A tryptophan on a helix offers a binder a broad aromatic face at one end of this site on the target, a DUF695 domain-containing protein from an Emticicia species. The starting design was an 85-residue minibinder. Nothing was tested at the bench: all structures and effects on binding were computed.

Target: MTDKSIVAIIPYNPTEVWVFENGKPTELTTIEMDKIERLLEAYIREYNVPQLKRYNQWNEAFPKEHYKKEKFIIDLKRYKRQYVAIINAKGEKEVWINCFCSNPKYWEKYIVEVLDGGNCYFNLKINLTKDTYYDLMVN

Starting binder: MKIPGEMGKWRLTFRVKIIVLPKRGGKYKLIEYTEIVDYEGLIDLLAAAKAKQDAEKKAEEIIKELKLPDNTHIFVKTLDIERLD

The two are predicted to dock like this:
């Protein structure tokens, strides 16, 4: 179930080509938003598998350092999301999902932009027609 | 790091660290270098993140070429975004 306290819809603006280079604005139904969240959970679970290995490798190498799991593993319960949706040139519905664990002002209206913030800031694109994802970027 | 948000010709500079962890304590091996990516267009979060991801992919190629073990980790930090024009 989509929660407005943690999800914001940001309209696609074609003059700001950097989210999607091309596309037509579209709206997202409640069913589609629920699908996005299910897919996001699955894709992040997939990302977390090698990240858990990395976490274990660091703690095996330096056990007295007690490296924190949260620096390696994404726990989606700690994140807010912004969705930007388009219809692409093939008529498929795509959504850019921008996730962050901070609480910046105006996140419901303006895209949150942070580079080198670690896994607290990541984004990906989901093709809702094909049930695929691409461009997962941990910033 | 502050993203300029302007059209132009840009040079992004990254510091890349490839770290081979010891399996059980001891010394780690470090390969460290500067990666430069030139970009023409609007420099925004997406463009900068894609350039950083490209720097990571080049580090992965080095790992494969040198046959470094699976306890090898890559870190990339953005040092600078410079306008060329």
């Amino acid at each position: 179930m989509t929660d407005k306290s943690i999800v914001a819809i940001i309209p696609y603006n074609p003059t700001e080509v950097w989210v999607f280079e091309n596309g037509k604005p579209t709206e997202l139904t409640t069913i589609e938003m629920d699908k996005i969240e299910r897919l996001l959970e699955a894709y992040i679970r997939e990302y977390n598998v090698p990240q858990l290995k990395r976490y274990n490798q660091w703690n095996e190498a330096f056990p007295k350092e007690h490296y924190k799991k949260e620096k390696f593993i994404i726990d989606l319960k700690r994140y807010k999301r912004q969705y930007v949706a388009i219809i692409n040139a093939k008529g498929e519905k795509e959504v850019w999902i921008n996730c962050f664990c901070s609480n910046p002002k105006y996140w419901e209206k303006y895209i949150v932009e942070v580079l080198d913030g670690g896994n607290c800031y990541f984004n990906l694109k989901i093709n809702l027609t094909k049930d695929t994802y691409y461009d997962l970027m941990v910033n | 790091m502050k993203i300029p948000g302007e059209m132009g010709k840009w040079r992004l500079t990254f510091r890349v660290k490839i770290i081979v962890l010891p399996k059980r304590g001891g010394k780690y091996k470090l390969i460290e270098y500067t990666e430069i990516v030139d970009y023409e267009g609007l420099i925004d979060l997406l463009a900068a993140a894609k350039a950083k991801q490209d720097a990571e992919k080049k580090a992965e190629e080095i790992i494969k070429e040198l046959k470094l073990p699976d306890n090898t980790h890559i870190f990339v930090k953005t040092l600078d975004i410079e306008r060329l024009d």

That tryptophan, the target's Trp58, shared its helix with Arg54, Gln57 and Ala61, with Phe62 just beyond. The binder also met target loops bearing Trp18, Glu113 to Asp116, and Met137. Each variant was built on the best design so far, called the reference.

## Variant 1

Under p.Asp44Thr, the predicted interface became stronger. Binder loop residue 44 lay against the target's Trp18 before and after. Threonine drops the charge and adds a methyl group, which plausibly suits an indole neighbour better. The binder's Leu46 and Lys50 lost contact with target Met137, so the contacts alone did not explain the gain. This became the reference.

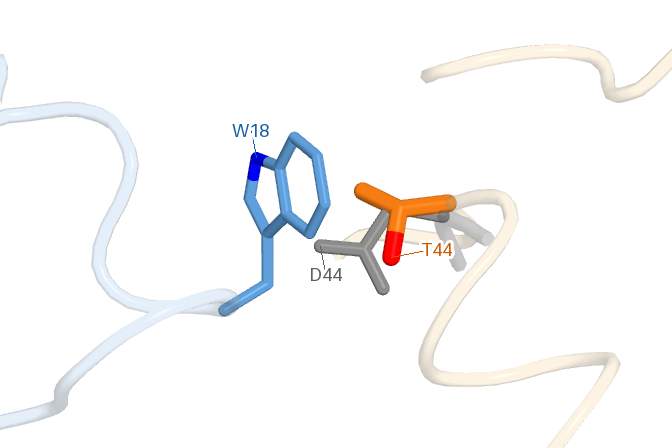
The p.Asp44Thr mutation beside Trp18, with the old side chain gray, the new one orange and target residues blue. These views use one predicted model apiece and draw its polar contacts as dashes; the text follows the consensus of the predictions, so the two can differ.

## Variant 2

Following p.Leu46Lys, modelled affinity was maintained. On the binder's first helix, leucine had touched the target's Trp18, Val19 and Trp96. Lysine kept only Trp18 and brought its positive charge near target Lys125. That looks unfavorable, but its hydrocarbon stem may have partly stood in for leucine, and binder Leu21 picked up target Phe62. The reference stayed.

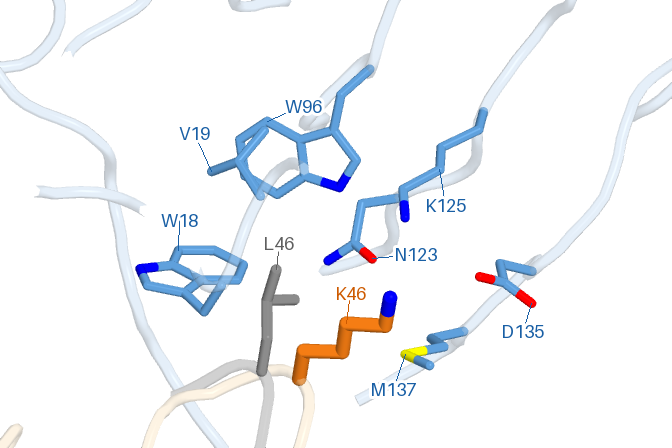
The p.Leu46Lys mutation with target Trp18, Val19, Trp96 and Lys125.

## Variant 3

For p.Thr44Leu + p.His73Asn, the computed verdict was a large loss. No reliable binding arrangement emerged. Binder Thr44 had rested on target Trp18, while His73, on the binder's third strand, had lain against target Arg54 and Trp58 and hydrogen-bonded to Gln57. Losing the imidazole ring or crowding position 44 could each have been responsible.

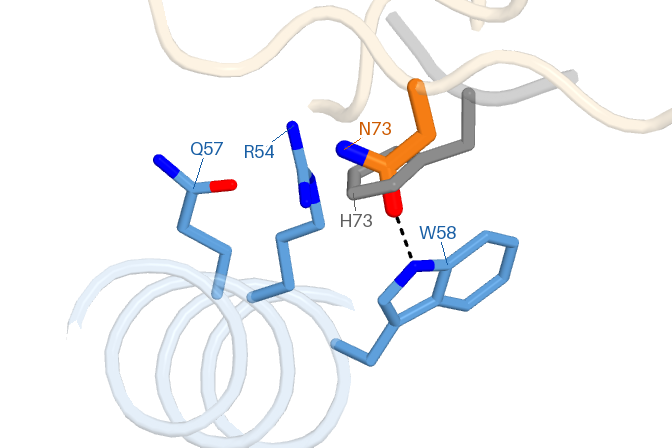
The p.His73Asn mutation with target Arg54, Gln57 and Trp58.

## Variant 4

Predicted engagement by the p.Leu21Glu variant waned sharply. The complex could no longer be placed with confidence. From a binder loop, Leu21 had nestled against the target's Gln57, Trp58 and Ala61. A carboxylate there would probably shed water without finding a compensating charge. This single mutation was enough to undo the modelled interface.

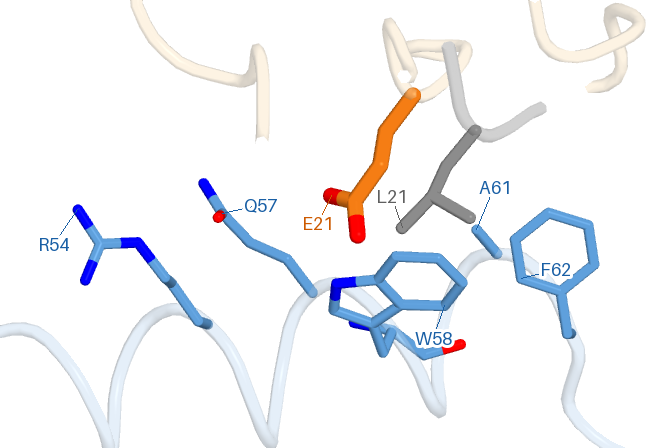
The p.Leu21Glu mutation with target Gln57, Trp58, Ala61 and Phe62.

## Variant 5

The p.Pro22Met + p.His73Phe variant was predicted to perform far worse than the reference. Binder Pro22 had sat against target Ala61 and Phe62, whereas methionine found no lasting partner. The backbone hydrogen bond to Ala61 shifted from binder Gly25 to Gly26, suggesting that the loop had rearranged. Phe73 touched target Arg54, Gln57 and Trp58 but could not reproduce histidine's hydrogen bond. Either mutation might have done the damage.

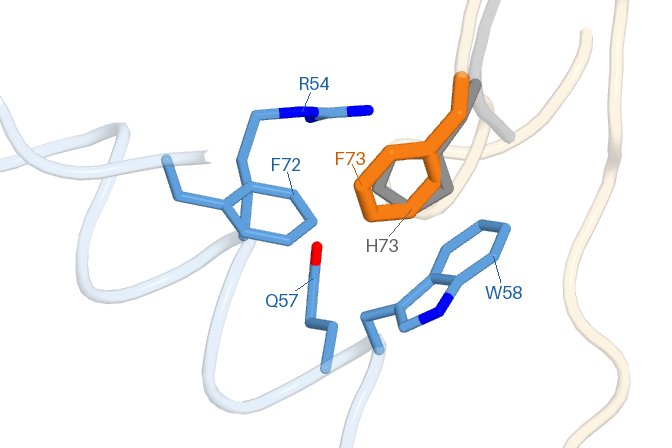
The p.His73Phe mutation with target Arg54, Gln57 and Trp58.

## Variant 6

After p.His73Glu + p.Phe75Glu, expected affinity was much lower. Binder Glu73 formed a salt bridge with target Arg54 and still touched Trp58, but the hydrogen bond to Gln57 went. Along the same strand, Glu75 lost phenylalanine's contact with Trp58. Binder Asp70 also let go of target Lys53, and Gly25 of Ala61. One new ion pair apparently could not repay the removal of two rings from around the tryptophan.

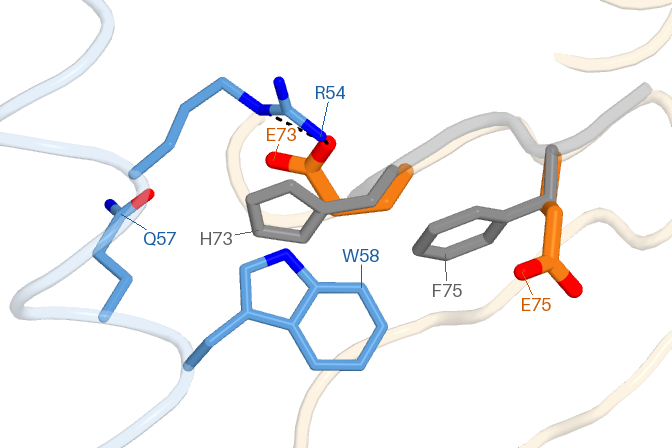
The p.His73Glu and p.Phe75Glu mutations with target Arg54, Gln57 and Trp58.

## Variant 7

With p.Ile19Leu + p.Leu21Val, the modelled interface became far weaker. It had no dependable geometry. Ile19, on the binder's first strand, and Leu21 had both pressed on target Trp58. The replacements were still hydrophobic, so shape and reach probably matter here too, though the two effects could not be separated.

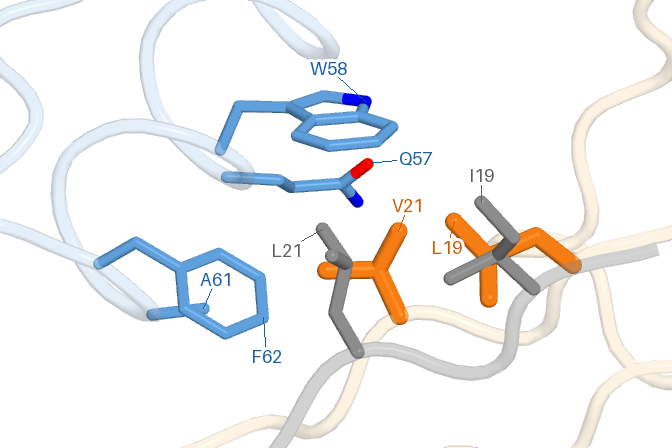
The p.Leu21Val and p.Ile19Leu mutations with target Gln57, Trp58, Ala61 and Phe62.

## Variant 8

Predicted affinity increased following p.Gly5Lys + p.Ala49Gln. Gly5, on the binder's first strand, had made no sustained contact; lysine reached target Trp18 and formed a salt bridge with Glu113. On the binder's first helix, Ala49 had only grazed target Leu115, Met137 and Asn139. Glutamine lay against Met137 and hydrogen-bonded to Asn123 and Asn139, as an amide that both donates and accepts can. Binder Leu42 also replaced Leu46 against Trp18.

Both longer side chains seemed to find unused partners, but neither could take sole credit. With Thr44, they formed the new reference.

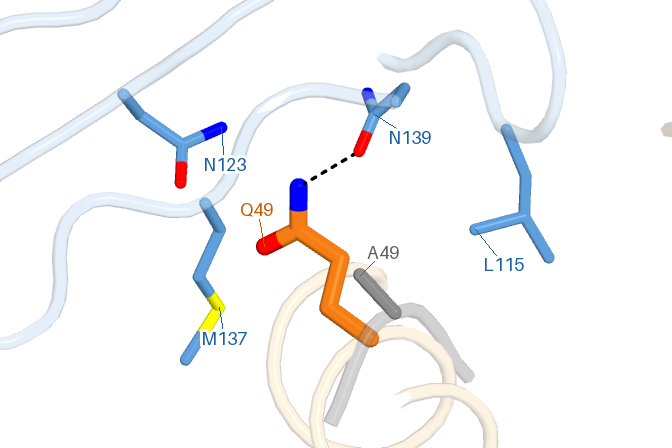
The p.Ala49Gln mutation with target Leu115, Asn123, Met137 and Asn139.

## Variant 9

The computed verdict on p.Ile3His was a loss. In the binder's N-terminal loop, isoleucine had only brushed target Glu113 and Leu115, and histidine held no stable contact. Binder Leu45 and Leu46 took over from Leu42 at target Trp18. These small shifts did not clearly account for the result.

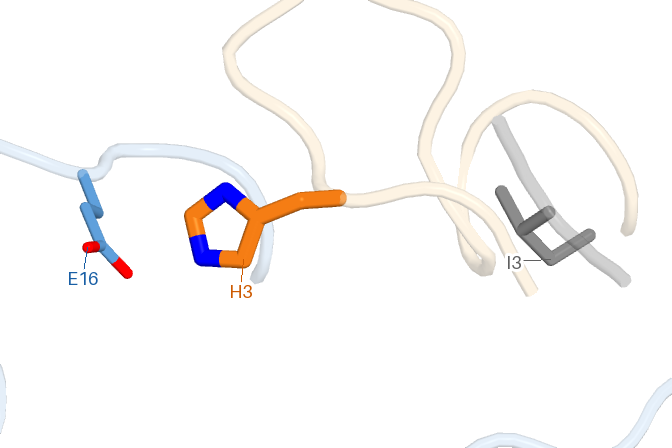
The p.Ile3His mutation with target Glu16, the old binder laid onto the new pose.

## Variant 10

Modelled engagement by p.Leu21Ala + p.Gln49Glu fell steeply. No trustworthy complex was found. Alanine removed most of the binder side chain that had covered target Trp58, while glutamate put a charge that cannot donate hydrogen bonds where Gln49 had met target Asn123 and Asn139. Both ends of the interface may have suffered.

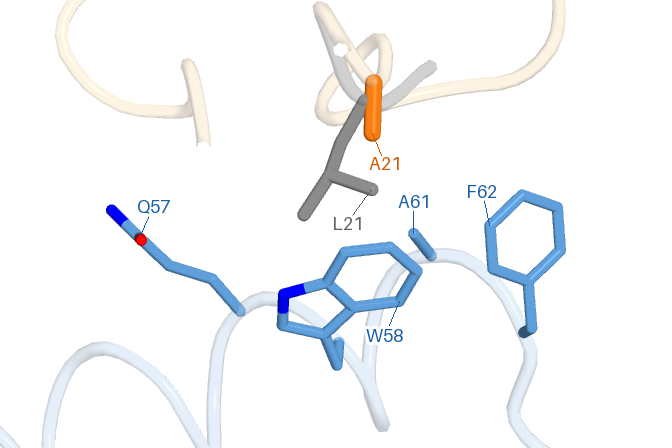
The p.Leu21Ala mutation with target Gln57, Trp58, Ala61 and Phe62, the variant laid onto the earlier design's pose.

## Variant 11

The p.Lys77Ser variant was predicted to perform on par with the reference. Either residue, on the binder's third strand, merely skimmed target Asp116, so there was no salt bridge to lose. Binder Leu46 replaced Lys5 and Leu42 at target Trp18 without evident cost. The mutation was not kept.

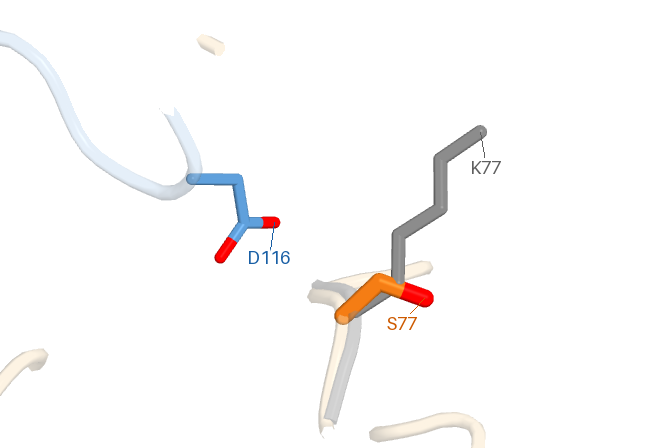
The p.Lys77Ser mutation with target Asp116.

## Variant 12

After p.Lys5Ile + p.Leu21Glu, computed affinity was far lower. The binder had no credible placement. Isoleucine could not supply Lys5's salt bridge to target Glu113, but glutamate at binder position 21 had already been as disruptive alone, so this said little about position 5.

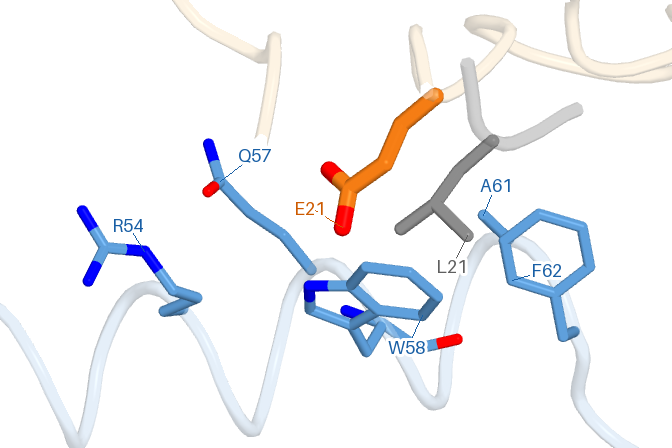
The p.Leu21Glu mutation with target Arg54, Gln57, Trp58, Ala61 and Phe62.

## Variant 13

Under p.Gln53Lys + p.Thr78Leu, the predicted interface weakened. On the binder's first helix, Lys53 kept glutamine's contact with target Met137 and added a hydrogen bond to the Leu136 backbone. On its third strand, Leu78 still touched target Leu115 but lost the hydrogen bonds that threonine's side chain and backbone had made to Asp116. Depriving that carboxylate of a polar partner was a plausible cause, although leucine was not tried alone.

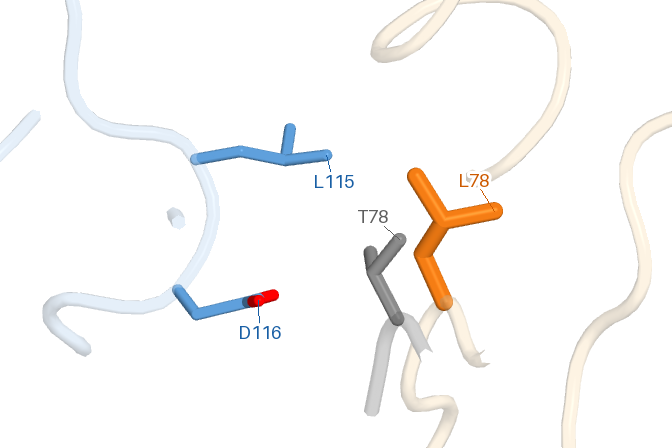
The p.Thr78Leu mutation with target Leu115 and Asp116.

## Variant 14

Expected affinity decreased following p.Gln49Phe + p.Phe75Tyr. Binder Phe49 spread across target Leu115, Met137, Val138 and Asn139, giving up the hydrogen bonds to Asn123 and Asn139. Tyr75 stayed on target Trp58 and added hydrogen bonds to it and Arg54. Binder Leu46 lost target Trp96, and the contacts around Trp18 reshuffled. Extra surface may have been a poor trade for glutamine's amide, but the tyrosine could also have been at fault.

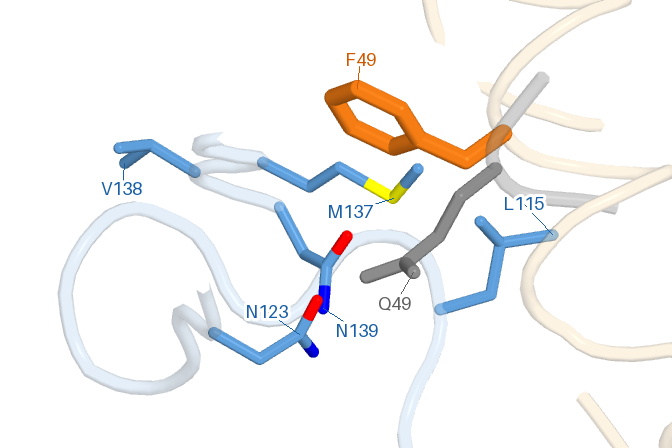
The p.Gln49Phe mutation with target Leu115, Asn123, Met137, Val138 and Asn139.

## Variant 15

For p.Thr78Arg, the modelled verdict was neutral. Binder Arg78 kept the contact with target Leu115 and exchanged threonine's hydrogen bonds to Asp116 for a salt bridge. Meanwhile binder Lys52 lost its own bridge to Asp116, so the aspartate seems simply to have swapped partners. The reference retained threonine.

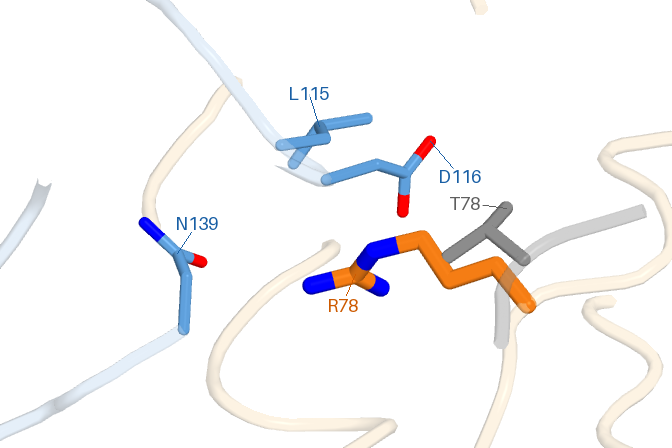
The p.Thr78Arg mutation with target Leu115, Asp116 and Asn139.

## Variant 16

Predicted engagement by p.Leu42Glu + p.Lys52Arg waned. Arg52, on the binder's first helix, preserved the salt bridge to target Asp116. On the second strand, Glu42 gave up leucine's contact with target Trp18. Binder Lys5 also left that ring, and Leu46 moved from target Val19 and Trp96 to Trp18 and Met137. An acid beside the indole was the likelier culprit, though it was not isolated.

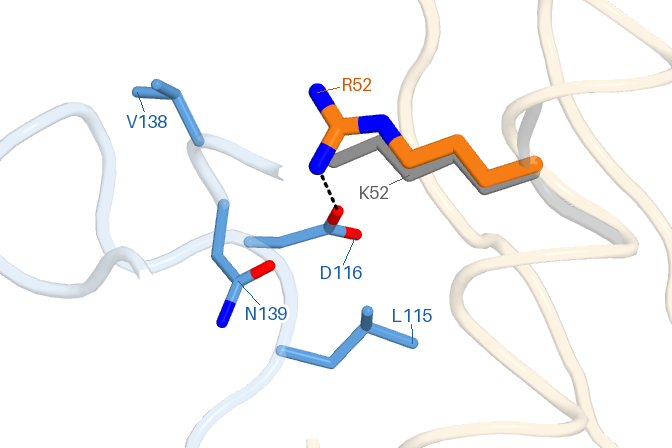
The p.Lys52Arg mutation with target Leu115, Asp116, Val138 and Asn139.

## What the target wants

The best design was variant 8, carrying p.Gly5Lys + p.Asp44Thr + p.Ala49Gln. It was predicted to bind far better than the start, with a confidently modelled interface.

Final binder: MKIPKEMGKWRLTFRVKIIVLPKRGGKYKLIEYTEIVDYEGLITLLAAQKAKQDAEKKAEEIIKELKLPDNTHIFVKTLDIERLD

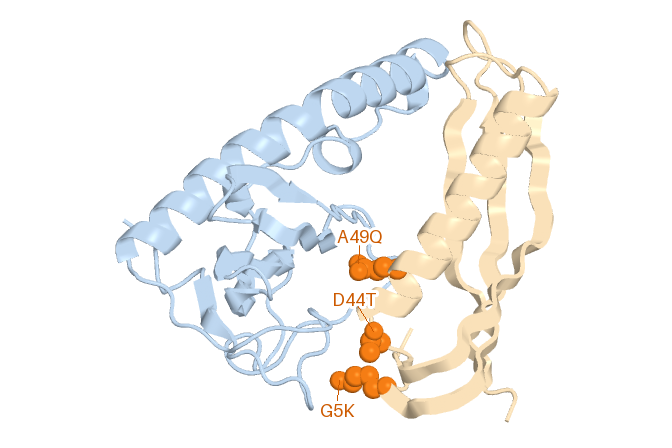
The final complex, with the target pale blue, the binder pale orange and side chains differing from the start as orange spheres.

The predictions favor a closely fitted, largely hydrophobic cover for the target's Trp58 helix and Phe62, supplied by binder Ile19, Leu21, Pro22, Tyr28, His73 and Phe75, with histidine also hydrogen-bonding. Every variant altering position 21 or 73 fared far worse, although only p.Leu21Glu was examined alone.

Around target Trp18, they favor uncharged Leu42 and Thr44, with some latitude at binder position 46. The polar rim appears to want matched partners: binder Lys5 for target Glu113, a Gln49 amide for Asn123 and Asn139, and Lys52 with threonine or arginine at 78 for Asp116. The things to avoid are acids against either Trp18 or Trp58, a shortened Leu21, histidine at position 3 and, more tentatively, hydrophobic replacements for the binder's hydrogen-bonding side chains.